Nanobody variants against the transcription elongation factor SPT4 homolog

The target is the transcription elongation factor SPT4 homolog from Pentapetalae: MDRERESTRVGIAPAQIPTSFGHELRACLRCRLVKTYDQFRESGCENCSFFKMDEDNERVADCTTPNFNGIISVMDPARSWAARWLRIGKFVPGCYTLAVSEALPEDMQNLCEDERVQYVPPKRV

The starting nanobody, numbered sequentially and not by an antibody scheme, is: EVQLVESGGGLVQPGGSLTLSCAASGFTFSDYDMAWYRQAPGKKRELVAGIGSDGDTGYMDSVKGRFTISRDNAKNSVYLQMNSLRAEDTAVYYCARNRPTGDAFEIVWGQGTLVTVSS

In silico complex, binder last:
């Protein structure tokens, strides 16, 4: 009965889902996707391939953060009101944080600009 | 400067009702999506309900059918009508605003208003 949730996620390759205790969870500083450090190193950020995090520990460390607040699982971003609110409606299905408190490093912000993707750093509190 | 000021919190019995209000200033209110979040003691802040600039609404399953979000663009205000309250609804409730367009994410928070549901 949930064909759109299940089939859309099957038809669009979902991000890896964090599965285990003891692995450090990190959030992508641009798209807020949540995976383990090892998952980011293994396959990068599915929404932000231009960061080229796969096989690059420095890029994972630069473009993700362990300092995030809240997690929501979004299985059909294109049709989810929560995904609209979080501005992730065009992103792959996966787990997302509600907030990050750190900004991308300046060179990675420049990379977003070069790739013509929007990035707004979080407001300082 | 952008400000969001919540009000209407208080102590209420289970099964009771309460209306929260959020007064917004410092931005063009009618262009923005608005939402309510809540944070219970010792728990992560969670999304509760949202209302788009176009008036479209959405609710998390835990409050669907009990809570109603609405907005009044003439008064720059968003409301949360909470009915059939339960102890689990006890939390600080936060009004939130997100930027009107684009793929980027920029949330501004209010100070919060405490709702206590006590039996």
């Amino acid at each position: 009965m949930d064909r759109e949730r299940e089939s859309t996620r099957v038809g669009i390759a979902p991000a890896q889902i964090p599965t285990s205790f003891g692995h450090e969870l990190r959030a992508c500083l641009r798209c807020r996707l949540v995976k383990t450090y090892d998952q980011f190193r293994e396959s990068g950020c599915e929404n932000c391939s231009f960061f080229k995090m796969d096989e690059d520990n420095e890029r994972v460390a630069d473009c993700t953060t362990p300092n995030f607040n809240g997690i929501i699982s979004v299985m059909d971003p294109a049709r989810s009101w929560a995904a609209r609110w979080l501005r992730i409606g065009k992103f792959v299905p996966g787990c997302y944080t509600l907030a990050v408190s750190e900004a991308l490093p300046e060179d990675m912000q420049n990379l977003c600009e070069d790739e013509r993707v929007q990035y707004v750093p979080p407001k300082r509190v | 400067e952008v400000q969001l000021v919540e009000s209407g919190g208080g102590l209420v019995q289970p099964g009771g009702s309460l209306t929260l209000s959020c007064a917004a200033s410092g931005f063009t209110f009618s262009d923005y999506d608005m939402a309510w979040y809540r944070q219970a003691p010792g728990k992560k802040r969670e999304l509760v309900a949202g209302i788009g600039s176009d008036g479209d609404t959405g609710y998390m399953d835990s409050v669907k059918g009990r809570f109603t979000i609405s907005r009044d663009n003439a008064k720059n205000s968003v409301y949360l009508q909470m009915n059939s309250l339960r102890a689990e609804d006890t939390a600080v409730y936060y009004c939130a605003r997100n930027r009107p367009t684009g793929d980027a994410f920029e949330i501004v928070w209010g100070q919060g208003t405490l709702v206590t549901v006590s039996s």

All structures here are computed rather than measured, so every effect on binding is a prediction.

Trial 1 changes the binder's N to T at position 98 and E to H at position 106, both in CDR3. This variant is predicted to lose affinity relative to the start. Binder N98 lies against target W85 and hydrogen bonds to its backbone, while binder E106 touches target V120 and forms a salt bridge with K123. Threonine has less reach and histidine lacks the negative charge, so either could be responsible, but the variant cannot be placed reliably on the target. The start remains the current lead.

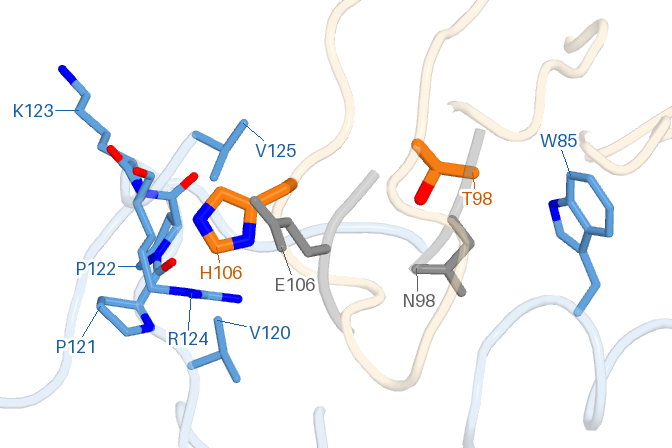
N to T at position 98 and E to H at position 106 near target W85, V120 and K123, with old side chains gray, new ones orange and target residues blue. In every panel, a dashed line is a polar contact in that particular model; the text goes by what most predictions agree on, which may be fewer bonds.

Trial 2, D to S at position 103 in CDR3, appears detrimental to predicted binding. Binder D103 makes a salt bridge with target K90 and a backbone hydrogen bond to target Q118. Serine cannot supply the charge, although without a dependable model of this complex the cause is uncertain.

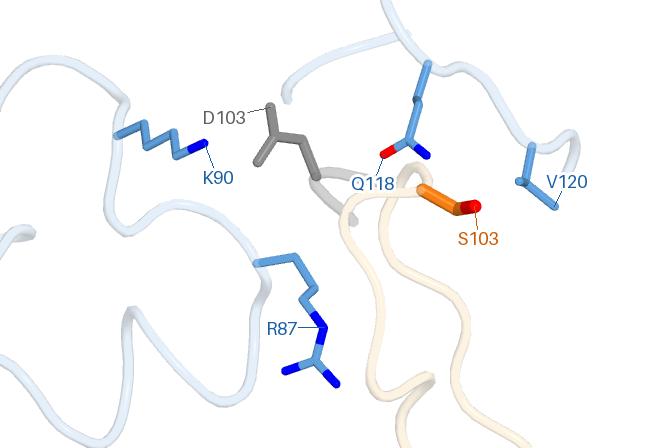
D to S at position 103, overlaid on the earlier pose near target K90 and Q118.

Trial 3 replaces D with P at position 103. With this replacement, the binder is expected to underperform the current lead. Again no convincing binding arrangement emerges. Proline removes both the charge and the backbone amide hydrogen, and may restrict the loop where it meets target Q118.

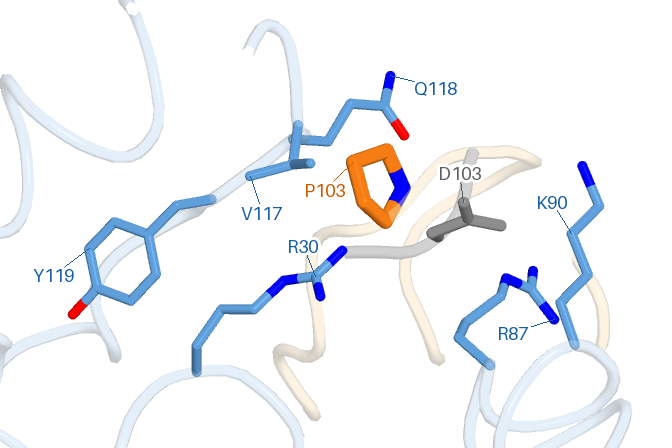
D to P at position 103, overlaid on the earlier pose near target K90, Q118 and Y119.

Trial 4 changes A to T at position 104 in CDR3, and the variant is predicted to lose affinity. Binder A104 fits against target Q118, Y119 and V120. A branched side chain may be too bulky there, though the variant's placement is too uncertain to show it.

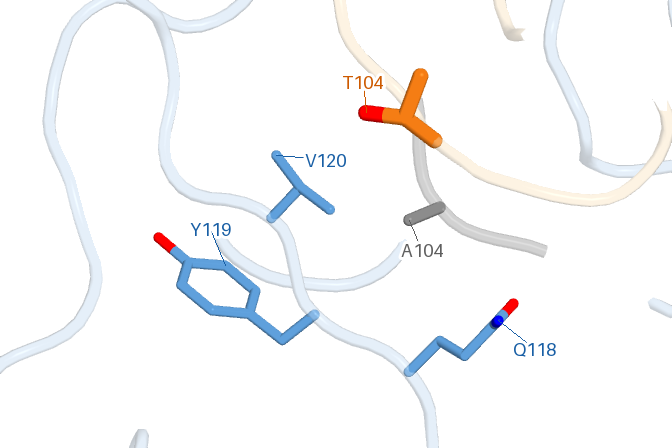
A to T at position 104, overlaid on the earlier pose beside target Q118, Y119 and V120.

Trial 5, F to L at position 105 in CDR3, appears beneficial to modelled binding. The phenylalanine touches target R32, L86 and L98, whereas leucine keeps only L86. Binder P100 now meets target R87, and binder D103 pairs with target R30. Binder D33 loses its salt bridge to target R87, and binder Y37 and A96 stop packing against target W85. The smaller side chain may let the loop settle differently, but this exchange of contacts does not clearly explain the gain. The variant becomes the current lead.

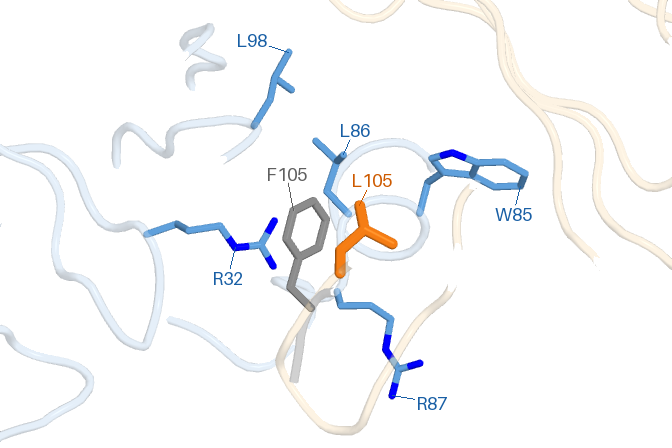
F to L at position 105, with target R32, L86 and L98.

Trial 6 changes G to F at position 52 in CDR2. With this replacement included, the binder is predicted to outbind the current lead by a wide margin. Glycine only grazes target W85, while phenylalanine rests against W81, R84 and W85 on the target helix. The ring probably fills empty space, covering tryptophan surface and the arginine's hydrocarbon stem. Salt bridges form from binder D33 to target R87 and from binder D54 to target R84, and binder Y37 returns to target W85, although the contacts just gained by binder P100 and D103 disappear. The replacement is carried forward.

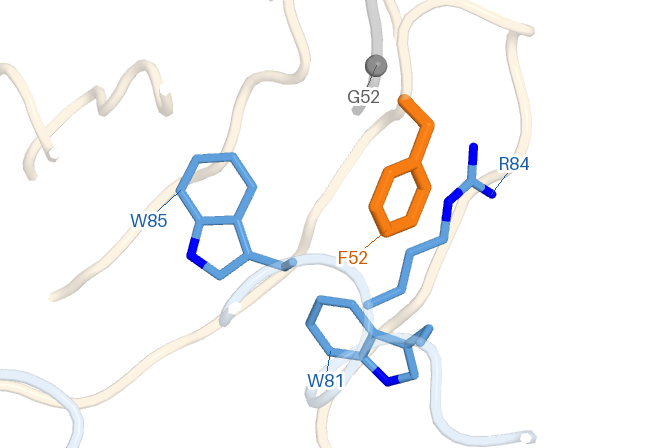
G to F at position 52, with target W81, R84 and W85.

Trial 7 combines F to I at position 29 with M to V at position 34, both in CDR1. The variant is expected to gain affinity. Position 29 has no lasting target contact before or after, and position 34 only brushes target W85 in both forms. A backbone hydrogen bond appears between binder G102 and target R87. The effect may be indirect, through the nanobody's internal packing, and cannot be assigned to either replacement alone. Both join the current lead.

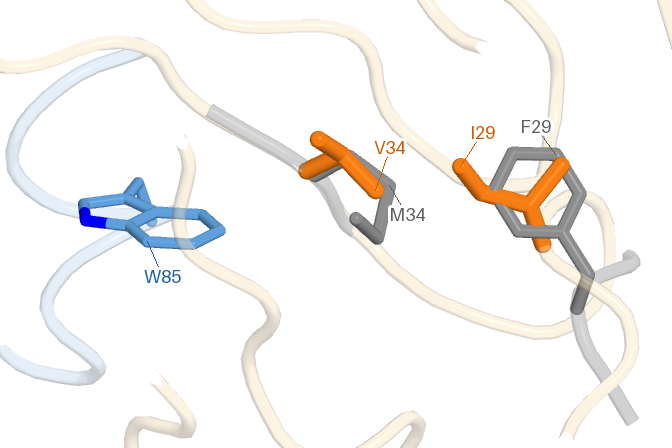
F to I at position 29 and M to V at position 34, with target W85.

Trial 8, P to G at position 100 in CDR3, appears inconsequential for computed binding. Proline hardly reaches target R87, while the more flexible glycine makes a backbone hydrogen bond to it. However, binder R99 and G102 lose their own bonds to that residue. Binder D103 gains contact with target R30 and F91 as binder L47 leaves target L98. These shifts seem to cancel, and proline stays.

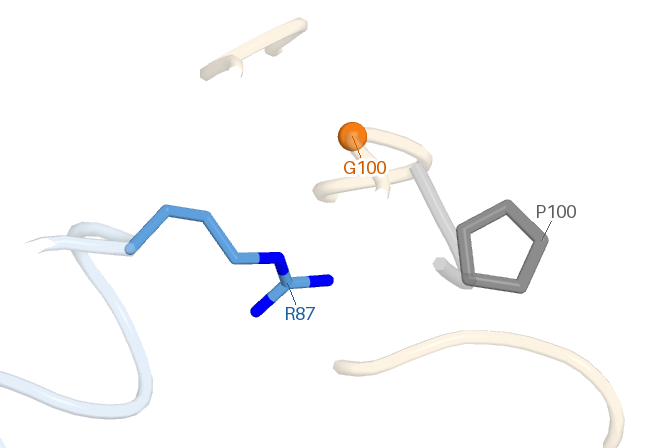
P to G at position 100 beside target R87, with the old binder overlaid on the new pose.

Trial 9 changes D to Q at position 103. Carrying this replacement, the binder is predicted to track the current lead closely. Glutamine keeps the backbone hydrogen bond to target Q118 and also leans against it, while binder E106 loses its salt bridge to target K123. In the current lead, binder D103 no longer pairs with target K90, which may be why removing the charge is tolerated here but not in the starting design. Aspartate is retained.

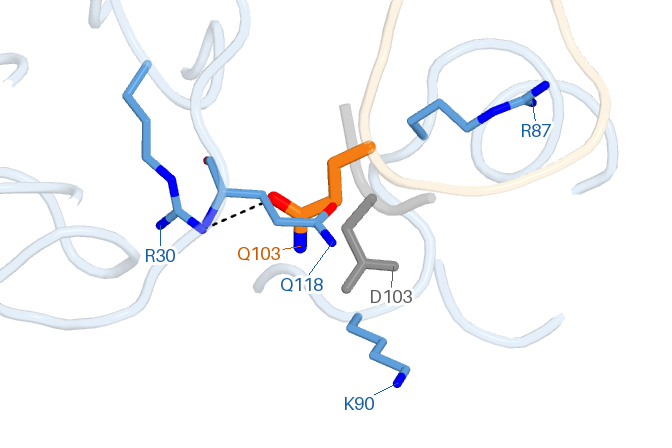
D to Q at position 103, with target R30, K90 and Q118.

Trial 10 pairs G to Y at position 50 in CDR2 with L to D at position 105. The variant is predicted to lose affinity sharply. Binder G50 just reaches target W81, and binder L105 now lies against target R32 and L86. Tyrosine could crowd the helix, and aspartate would put a charge against a hydrophobic leucine. With no reliable model of the complex, these explanations cannot be separated. Neither replacement is kept.

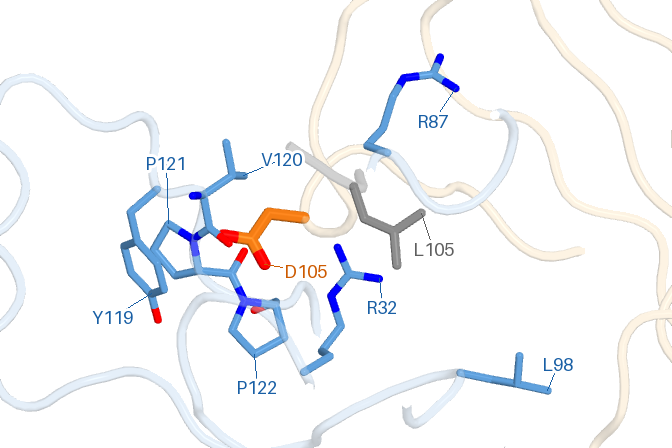
L to D at position 105, overlaid on the earlier pose near target R32, R87 and L98.

Trial 11, A to K at position 96 with R to L at position 97 in CDR3, appears to matter little for predicted binding. Lysine sits against target W85 as alanine does, and position 97 stays at the edge of contact. Binder L105 gains contact with target R87, but binder D33 loses its salt bridge there and binder N98 loses its hold on target W85. The contacts do not explain why these losses cost so little. The current lead is unchanged.

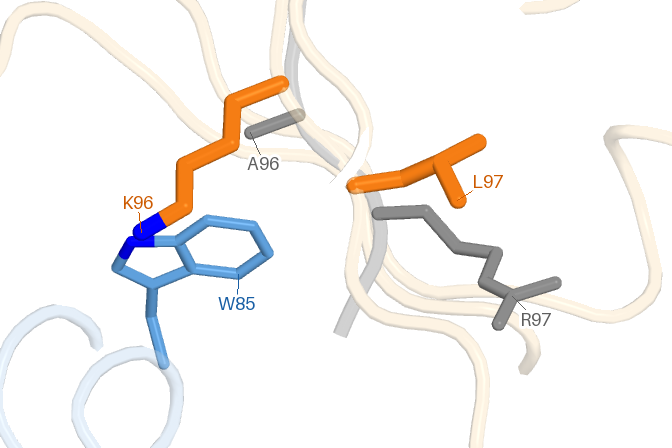
A to K at position 96 and R to L at position 97, with target W85.

Trial 12 changes L to Q at position 105. With glutamine there, the binder is expected to roughly match the current lead. It preserves the packing against target R32 and L86 and adds a hydrogen bond to the L86 backbone, while binder G102 loses its bond to target R87. The site apparently accepts a neutral polar group that finds a partner. Leucine stays.

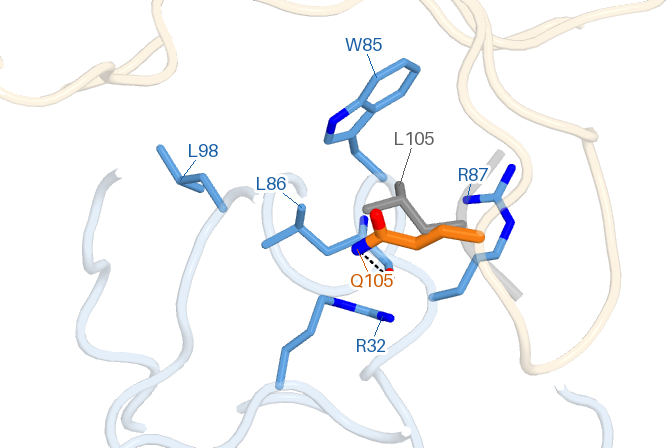
L to Q at position 105, with target R32, L86 and R87.

Trial 13 changes N to P at position 98, and the variant is computed to lose affinity. Proline still touches target W85 but cannot donate the hydrogen bond to its backbone. Binder R99 and G102 lose their bonds to target R87, and binder L105 leaves target R32. Binder E106 gains a bond to the backbone of target K123, but binder R99 comes close to that lysine's like charge. This spread of changes suggests a distorted loop, and the replacement is dropped.

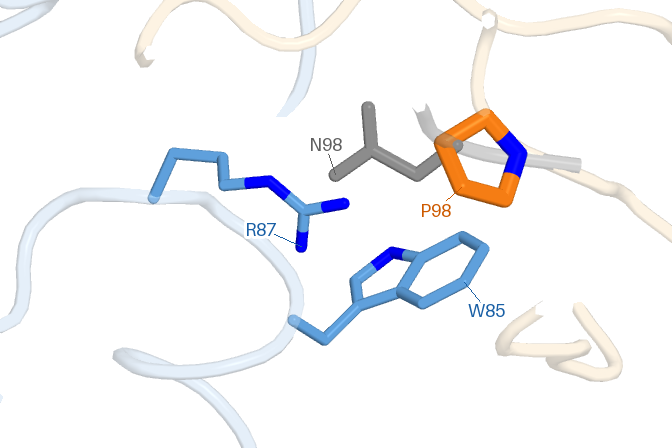
N to P at position 98, with target W85 and R87.

Trial 14, N to R at position 98 with A to V at position 104, appears harmful to modelled binding. Arginine keeps asparagine's interactions with target W85, but valine loses alanine's backbone bond to target Q118 and its fit against Q118 and V120. Binder L105 shifts from target R32 and L86 to R87, and binder E106 leaves target V120. A new bond from binder K44 to the backbone of target F68 seems not to compensate. Branching at position 104 is a plausible cause, as with threonine, but it is not isolated here. Both replacements are set aside.

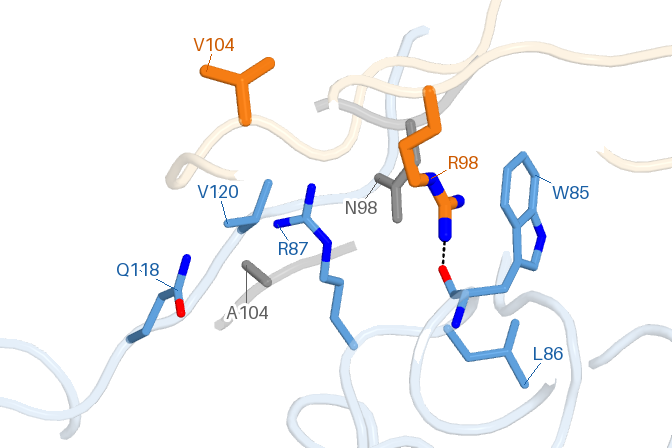
N to R at position 98 and A to V at position 104, with target W85, Q118 and V120.

Trial 15 changes P to W at position 100 and A to W at position 104. As long as both are included, the binder is predicted to fall far short of the current lead. Binder W100 covers target L86 and R87, where proline made little contact. Binder W104 lies along target V120, P121 and P122 but gives up the bond to target Q118. Binder D33, R45 and L47 also lose interactions with target R87, N69 and L98, respectively. The large rings may gain local packing by displacing the wider interface, and neither is kept.

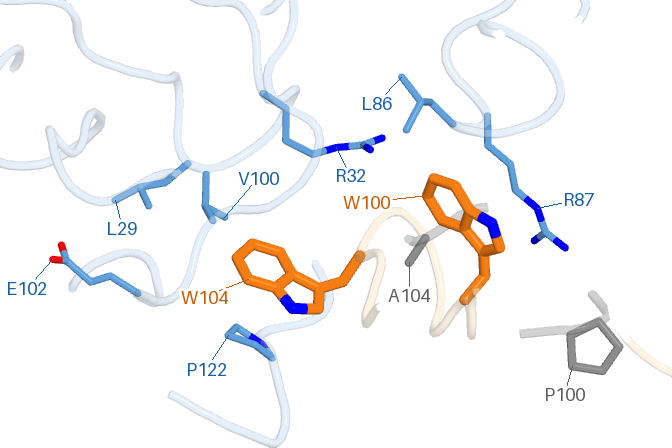
P to W at position 100 and A to W at position 104 near target L86, R87 and P122, with the old binder overlaid on the new pose.

The best design overall is that of trial 7, with I29, V34, F52 and L105, and it is predicted to bind far better than the start: EVQLVESGGGLVQPGGSLTLSCAASGFTISDYDVAWYRQAPGKKRELVAGIFSDGDTGYMDSVKGRFTISRDNAKNSVYLQMNSLRAEDTAVYYCARNRPTGDALEIVWGQGTLVTVSS

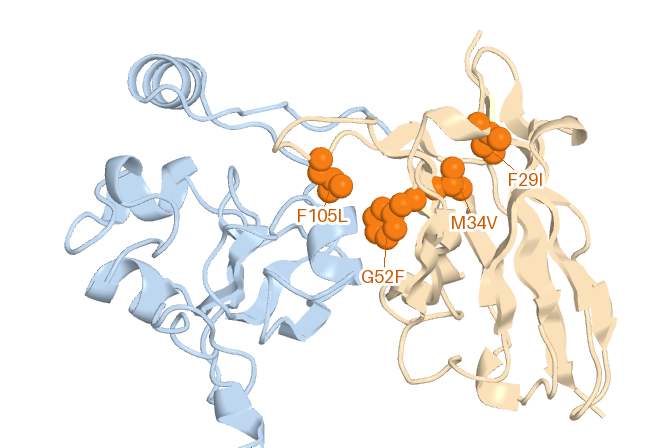
The whole final complex, with the target pale blue, the binder pale orange and side chains that differ from the start as orange spheres.

The predictions favor a binder that encloses W81 and W85 on the target helix. An aromatic ring at binder position 52 gives the clearest gain, adding to packing from binder A35, Y37, L47, M60 and I107. Around this patch, acidic binder D54 and D56 meet target R84, and binder D33 meets target R87. Binder I29 and V34 are favored as a pair despite little direct contact.

In CDR3, the models favor a loop that keeps backbone bonds to target R87 and Q118, with asparagine at position 98, a small alanine at 104, and a medium, uncharged leucine or glutamine at 105. Binder positions 96, 97, 100 and 103 allow some variation in the best design, without predicted gain. The predictions argue against proline at 98, serine or proline at 103 in the starting design, branched or bulky residues at 104, and the pairings of T98 with H106 and Y50 with D105.